# Editing a minibinder against a mycobacterial immunity protein

The target is an Immunity protein 63 domain-containing protein from Mycobacteriaceae.

Target sequence: MGPVLSQHGFAPDGATGDIEFGDLPAWSVFYRREDCKLQVCWSAREGGIDFLLASVDAPNEFGLLNKSKKWQFLLLLSDFDDGLSTPALDAAADVWWQWRRALFEAHFPAAHAALLAHE

Starting binder sequence: SEELKEELKKLAKEFGLSEISEDGTAIFYDEKTGEYSLRIQIDEDLPKPLTVETIKGMLEAEKELKKKYPKGKRFSHTDIFRMYKRLKKQQ

Folding the sequences together gives this model.
């Protein structure tokens, strides 16, 4: 994910680990650019990775709790069906990450525009 | 708003779910299984283009996902939103 995010102007902005969500582990990794923030979060309870966007003044907090109300899901900000095929459940980790990169690339332009229009 | 929170509670009951509201977030879950479901950011009003009807569609999408995958498979919000968009496209 790092190279794709760097191509879109994102730099690392911290991480949170050792989060418990529904008595299961969770984590978030944060990135920042000049006009918005990105969060890549994972929860064992949810069983997957989600992308969220926020304004630059948002606190770095676990996005599935979103206490500040500033974090929004990438795919909710984006309003279209990407047509991508979800990998098989037993696919290798690099296949899953390639799919996640494609998902971000497909939705980020629309989601970014929607985020800024709501500011 | 409290009106929106009450609408979400009524909606949760339609799907046999419970709703927990924390500042800025509505959480749906099944008390019988202890499984969390859809998690939605809320403010005084829902963020555009999100409506109560859209949230209902997302709960339907999660229900459809549970039919297609092994019992006990958990779904990210990404999985739910992608299914929702697919179902909306099919009408």
């Amino acid at each position: 994910m790092g190279p794709v995010l760097s191509q879109h102007g994102f730099a690392p902005d911290g991480a949170t680990g050792d989060i418990e969500f529904g008595d299961l582990p969770a984590w978030s990794v944060f990135y920042r650019r000049e006009d918005c923030k990105l969060q890549v979060c994972w929860s064992a309870r949810e069983g997957g990775i989600d992308f969220l966007l926020a304004s630059v003044d948002a606190p770095n907090e676990f996005g599935l709790l979103n206490k500040s109300k500033k974090w929004q899901f990438l795919l909710l900000l984006s309003d279209f069906d990407d047509g991508l095929s979800t990998p098989a459940l037993d696919a290798a980790a690099d296949v899953w990450w390639q799919w996640r990169r494609a998902l971000f690339e497909a939705h980020f332009p629309a989601a970014h525009a929607a985020l800024l229009a709501h500011e | 708003s409290e009106e929106l929170k009450e609408e979400l509670k009524k909606l949760a009951k339609e799907f046999g779910l419970s709703e927990i509201s924390e500042d800025g977030t509505a959480i749906f879950y099944d008390e019988k299984t202890g499984e969390y479901s859809l998690r939605i950011q809320i403010d005084e009003d829902l963020p555009k283009p999100l409506t109560v009807e859209t949230i209902k569609g997302m709960l339907e999408a999660e229900k459809e996902l549970k039919k297609k995958y092994p019992k006990g498979k958990r779904f990210s919000h990404t999985d739910i939103f992608r299914m929702y968009k697919r179902l909306k496209k099919q009408q």

All structures and binding effects described here are predicted by computation rather than measured in a laboratory.

## Candidate 1

The binder receives tyrosine in place of Glu35 and asparagine in place of Asp45, two loop residues without steady target contacts. The modelled interface improves, and this candidate becomes the template, the design on which later edits are made. Asn45 hydrogen-bonds to target His118 through its backbone, Tyr35 grazes the target, and binder Lys48 gains a salt bridge with target Asp79. Shedding negative charge may help against this acidic protein.

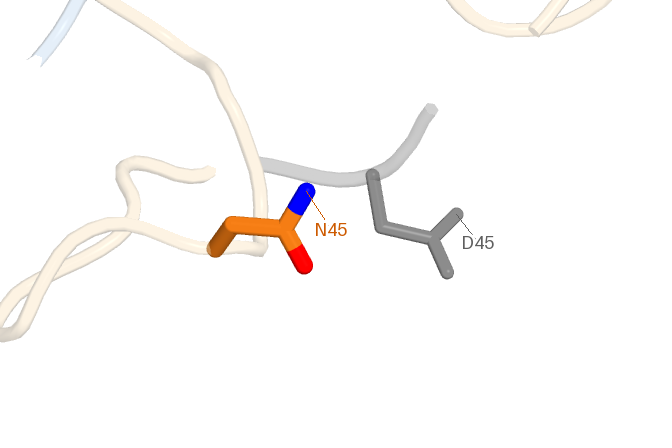
Asparagine (orange) in place of Asp45 (gray), with the old binder laid onto the new pose and no target residue (otherwise blue) near enough to draw. Only one of the repeated predictions is pictured each time, with dashes for its possible hydrogen bonds; only those that persist from model to model count as bonds in the text.

## Candidate 2

Tyrosine goes in place of Leu46, leucine in place of Ser76 and isoleucine in place of Arg82. Leu46 only brushes the target, while Ser76 shares a backbone hydrogen bond with target Glu46. Helical Arg82 lies against target Leu75 and Trp99, forms a salt bridge with target Asp82 and hydrogen-bonds to target Leu84 and Thr86.

The calculation strongly disfavors the combination and finds no reliable pose. Losing arginine's polar bonds is a plausible cause, though the other edits may contribute.

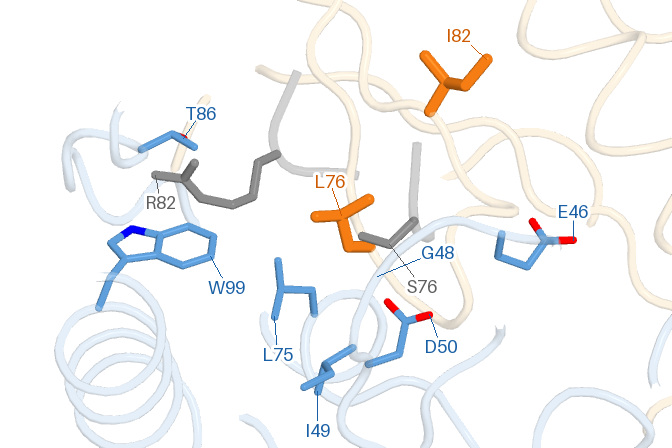
Isoleucine in place of Arg82 and leucine in place of Ser76, laid onto the earlier pose near target Glu46, Gly48, Leu75, Thr86 and Trp99.

## Candidate 3

Tyrosine in place of the lightly touching Leu46 comes with proline in place of His77, a helical residue that contacts target Phe73 and hydrogen-bonds to target Asp50 through its backbone. The pair is computed to be unfavorable. Tyr46 rests against target Gln72, and Pro77 contacts the same partners without the hydrogen bond. Proline has no backbone NH to donate, which may explain part of the decline.

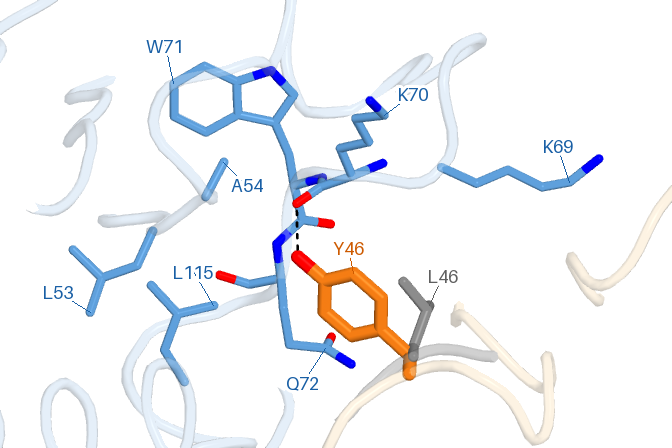
Tyrosine in place of Leu46, near target Lys69, Lys70, Gln72 and Leu115.

## Candidate 4

The edits are methionine in place of Leu50, a loop residue resting on target Leu76, and asparagine in place of His77, which touches target Asp50 and Phe73. The modelled interface deteriorates. Asn77 bonds to target Asp50 but leaves Phe73, which Met50 now touches. The pose shifts, taking binder Arg39 away from target Phe21 and close to target Arg45, where like charges probably repel.

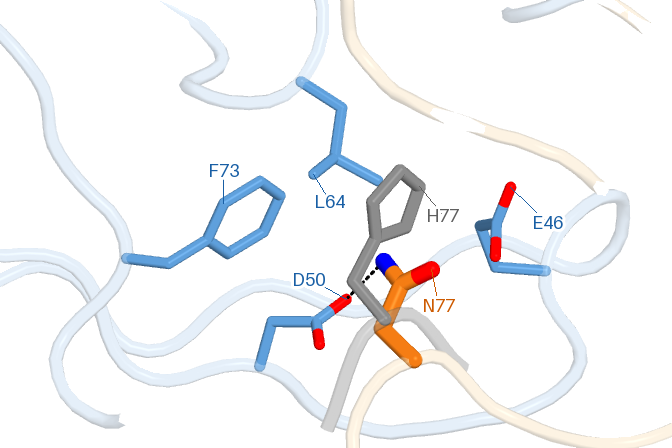
Asparagine in place of His77, with target Glu46, Asp50, Leu64 and Phe73.

## Candidate 5

Tyrosine goes in place of Arg39, a strand residue that contacts target Phe21 and bonds to the backbone of target Leu64. Valine goes in place of Ile42, which has no steady contact. The calculation favors the pair, making it the template. Tyr39 keeps the Phe21 contact, and Val42 stays clear of the target. An uncharged ring plausibly suits this hydrophobic patch, although the edit is not tested alone.

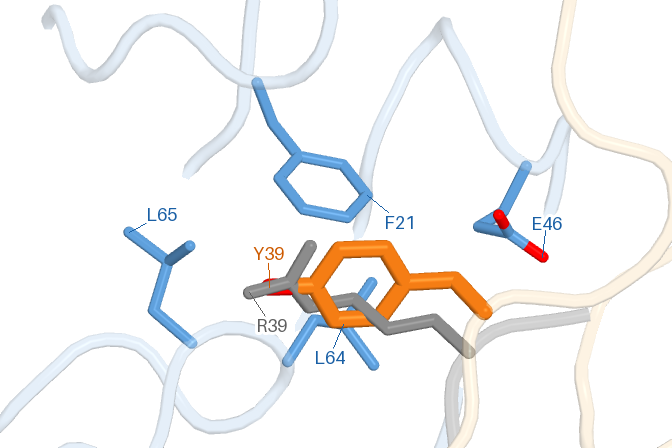
Tyrosine in place of Arg39, with target Phe21, Glu46, Leu64 and Leu65.

## Candidate 6

This candidate has asparagine in place of Tyr35, methionine in place of Ile40 and glutamate in place of Lys48. Tyr35 now leans on target Arg45, and Ile40 grazes target Phe73. From its loop, Lys48 engages target Gln72, Leu76 and Leu77 and pairs with target Asp79.

The modelled interface deteriorates sharply. Asn35 and Met40 make only faint contact, Glu48 has no steady partner, and binder Pro47 loses its hold on target Lys70, Gln72 and Leu115. Reversing the charge beside target Asp79 is the likeliest cause.

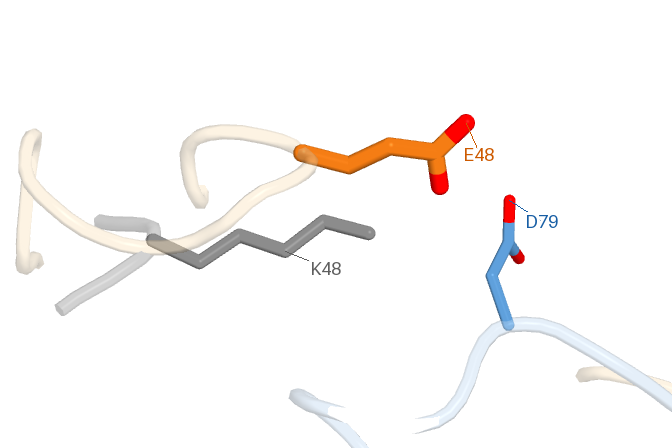
Glutamate in place of Lys48 near target Asp79, with the old binder laid onto the new pose.

## Candidate 7

Phenylalanine in place of Tyr39, the partner of target Phe21, accompanies glutamine in place of Leu50, the partner of target Leu76. The result is computed to be unfavorable. Both new residues keep those partners, but binder Leu46 and Pro47 lose contacts with target Lys69, Lys70 and Gln72. The cost may lie in that loosened loop or in the missing tyrosine hydroxyl.

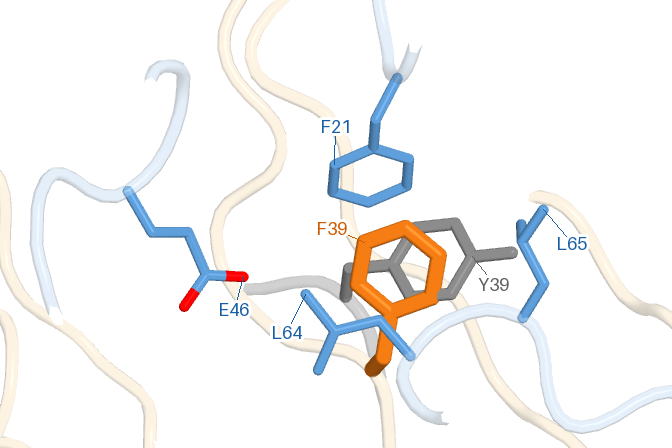
Phenylalanine in place of Tyr39, with target Phe21, Glu46, Leu64 and Leu65.

## Candidate 8

Serine goes in place of Lys48, which spans target Gln72, Leu76, Leu77 and Asp79, and arginine in place of Lys89, a helical residue against target Asp81. The calculation disfavors this candidate. Arg89 adds contacts with target Asp79 and Phe80, but Ser48 retains only a bond to the backbone of target Leu76. Serine probably lacks the reach and charge needed to stand in for lysine.

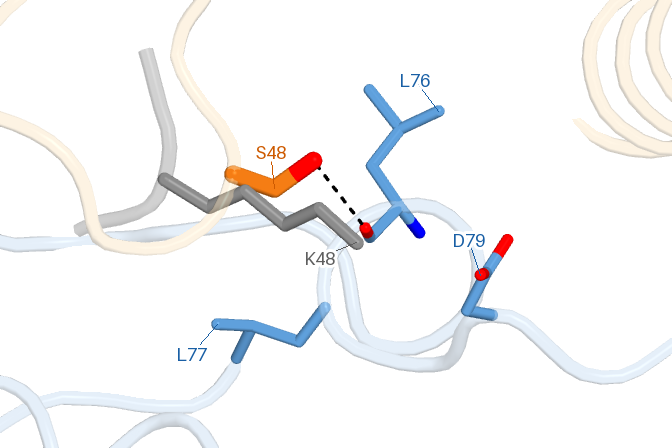
Serine in place of Lys48, with target Leu76, Leu77 and Asp79.

## Candidate 9

The edits are tryptophan in place of Tyr36, tryptophan in place of Gln41 and tyrosine in place of Arg86. Tyr36 contacts target Arg45, the strand residue Gln41 bonds to the backbone of target Leu64 and Leu65, and Arg86 skims target Asp81 and Leu84.

The modelled interface is essentially unchanged, and the template stays. Trp36 extends to target Phe21, Trp41 spreads across target Leu52, Asn66, Lys69 and Phe73, and Tyr86 remains peripheral. Large rings evidently fit, but lost hydrogen bonds to target Leu65 and Gln72 may offset their extra packing.

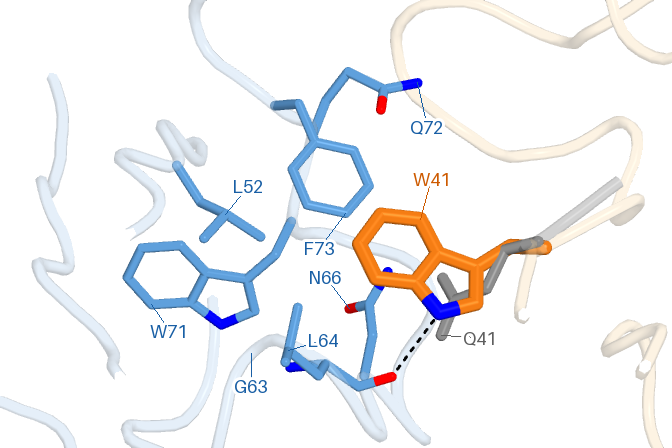
Tryptophan in place of Gln41, with target Leu52, Gly63, Leu64, Asn66 and Phe73.

## Candidate 10

Glutamine goes in place of Arg74, which sits near the like-charged target Arg45, and tyrosine in place of Phe81, a helical residue packed against target Leu75 and Leu76. The pair is computed to be unfavorable. Gln74 bonds to the backbone of target Arg45 and Tyr81 to target Asp79, yet binder Pro47 and Lys48 lose contacts. The added hydroxyl may disturb that neighboring loop, though neither edit is isolated.

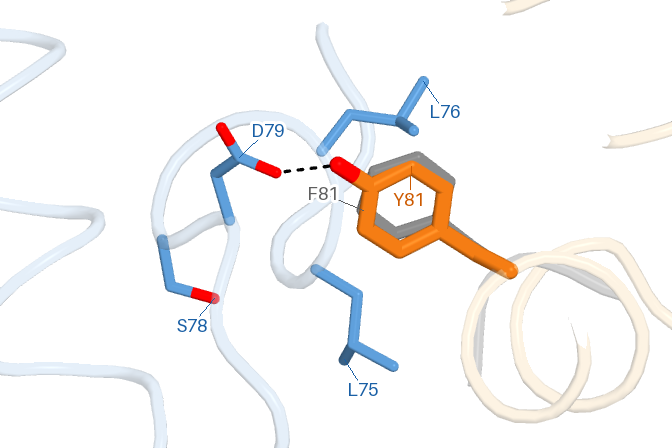
Tyrosine in place of Phe81, with target Leu75, Leu76, Ser78 and Asp79.

## Candidate 11

Histidine in place of Tyr39, which touches target Phe21, joins leucine in place of Tyr69, a loop residue on target Leu89. The modelled interface deteriorates. His39 keeps Phe21 and bonds to the backbone of target Leu64, but Leu69 retains only a glancing contact and binder Pro47 loses several partners. As with phenylalanine, simply offering target Phe21 a ring seems insufficient.

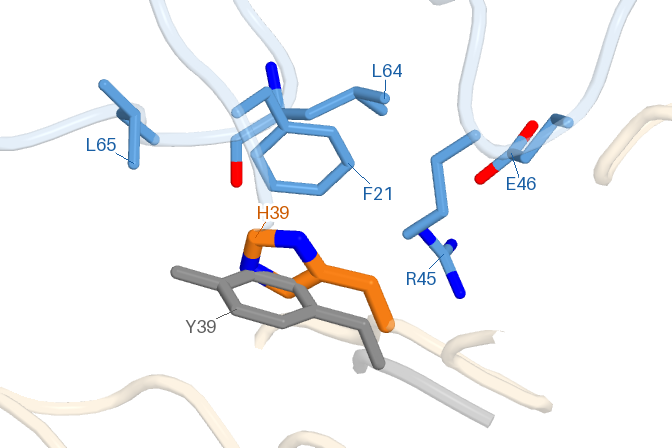
Histidine in place of Tyr39, with target Phe21, Arg45, Leu64 and Leu65.

## Candidate 12

Proline goes in place of Leu50, which rests on target Leu76, and glutamine in place of Lys68, a helical residue without steady contact. The calculation favors this candidate, which becomes the template. Pro50 only brushes target Gln72, and Gln68 stays unengaged. Binder Phe81 now touches target Asp79, and binder Lys85 forms a salt bridge with it while giving up some hydrogen bonds. Proline may help by stiffening the loop, but the contacts do not settle this.

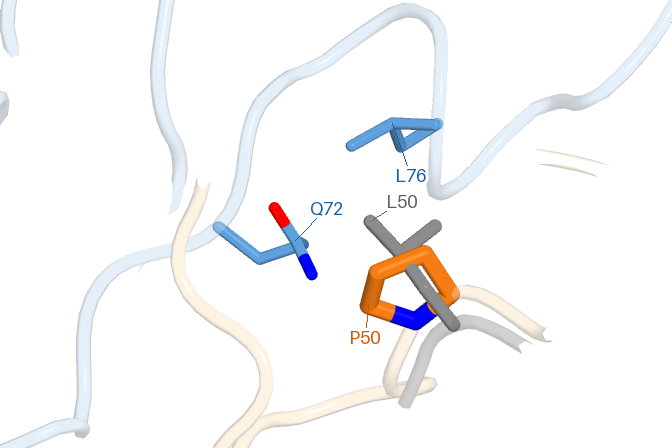
Proline in place of Leu50, with target Gln72 and Leu76.

## Candidate 13

Lysine in place of the helical Glu6 comes with proline in place of the loop residue Ser37; neither original steadily touches the target. The pair is computed to be neutral and is not kept. The new residues also lack contacts, which probably explains the indifference.

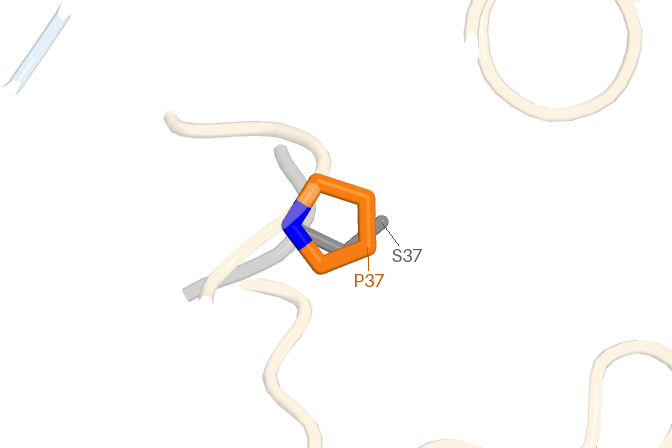
Proline in place of Ser37, with no target residue near enough to draw.

## Candidate 14

This candidate has phenylalanine in place of Pro50, glutamine in place of Ser76 and threonine in place of Lys89. Pro50 brushes target Gln72, Ser76 bonds to target Glu46 and lies against target Gly48, and Lys89 pairs with target Asp81.

The result is computed to be strongly unfavorable. The pose shifts, Phe50 meets target Phe73 and Leu76, Gln76 trades Glu46 for target Gly47, and Thr89 loses the salt bridge. Both larger replacements for Ser76 appear in strongly disfavored candidates, suggesting limited room there.

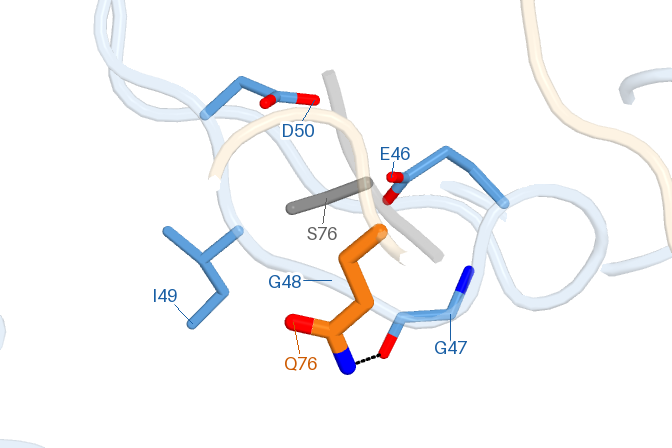
Glutamine in place of Ser76, with target Glu46, Gly47, Gly48 and Asp50.

## Candidate 15

Aspartate goes in place of Tyr35, now without steady contact, and tryptophan in place of Phe75, whose backbone bonds to that of target Glu46. The calculation shows no clear preference, so the template stays. Trp75 preserves the bond, which needs no particular side chain, and Asp35 remains unengaged. This argues against negative charge at position 35 being a lasting handicap.

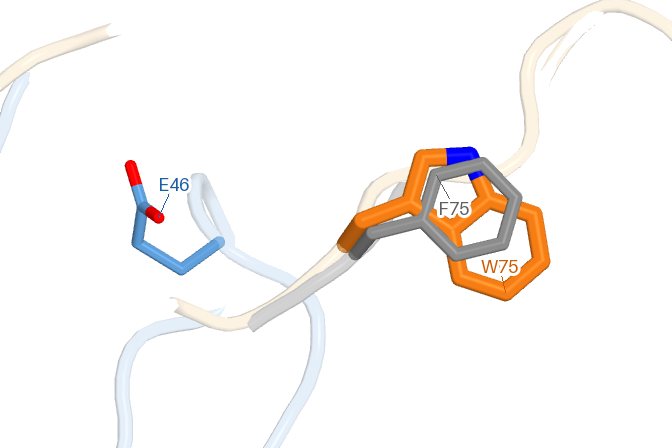
Tryptophan in place of Phe75, beside target Glu46.

## Candidate 16

Glycine in place of Asp43, a loop residue against target Lys69, accompanies tyrosine in place of Pro50, which skims target Gln72. The modelled interface deteriorates greatly. Gly43 loses its contact, while Tyr50 bonds to target Gln72 and rests on target Leu76 as binder Pro47 loses Lys70 and Gln72. Both edits could loosen the loop, and tyrosine may also compete with Pro47 for its partner.

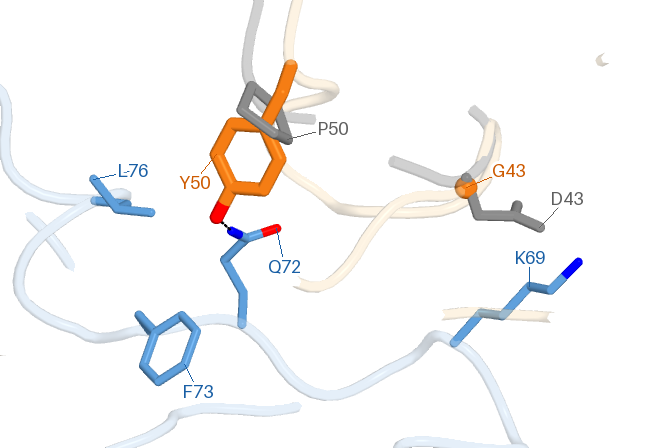
Tyrosine in place of Pro50 and glycine in place of Asp43, with target Lys69, Gln72, Phe73 and Leu76.

## Candidate 17

The binder receives proline in place of Ser37, glutamate in place of Thr54 and alanine in place of Asp79. Of these, only the helical Thr54 reaches the target, grazing Leu76. The combination is computed to be favorable and is kept.

None of the new residues makes steady contact. However, binder Thr78 and Lys85 engage target Leu75 and binder Phe81 meets target Phe73, while the Lys48 salt bridge and contacts with target Leu89 disappear. Since Pro37 appeared in a neutral pair earlier, the other edits may matter more, perhaps by seating the helix better.

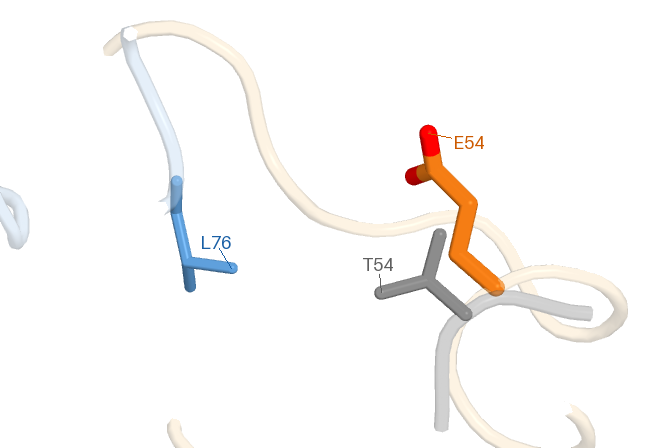
Glutamate in place of Thr54, near target Leu76.

## What the predictions favor

Candidate 17 is the best design overall, with a confidently modelled interface that is computed to be far more favorable than the starting one. It carries the edits of candidates 1, 5, 12 and 17.

Final binder sequence: SEELKEELKKLAKEFGLSEISEDGTAIFYDEKTGYYPLYIQVDENLPKPPTVEEIKGMLEAEKELKKQYPKGKRFSHTAIFRMYKRLKKQQ

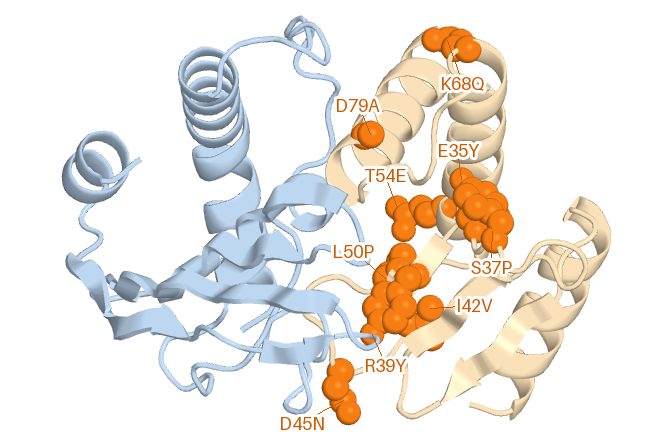
The final complex, with the target pale blue, the binder pale orange and side chains that differ from the start as orange spheres.

The predictions favor a binder helix that covers hydrophobic target residues while answering the acidic ones around them. Binder His77, Thr78 and Phe81 lie against target Phe73, Leu75 and Leu76, with Thr78 also bonding to target Asp50. Long, positive side chains at binder positions 82, 85, 88 and 89 serve the stretch from target Asp79 to Thr86.

The binder's strand is best modelled with tyrosine at 39, against target Phe21, and a hydrogen-bonding residue at 41, where glutamine and tryptophan are both tolerated. In the following loop, the predictions favor keeping Asp43 against target Lys69, Pro47 against target Lys70, Gln72, Leu115 and His118, and a long, positive side chain at 48. Proline is the preferred residue at 50, despite touching little.

Changes to avoid on the binder are an acidic or short residue at 48, bulk at 50 or 76, and removal of His77 or Arg82. These are inferences from combined edits, but they share a lesson: a new contact is not enough for a predicted gain when established contacts are lost around it.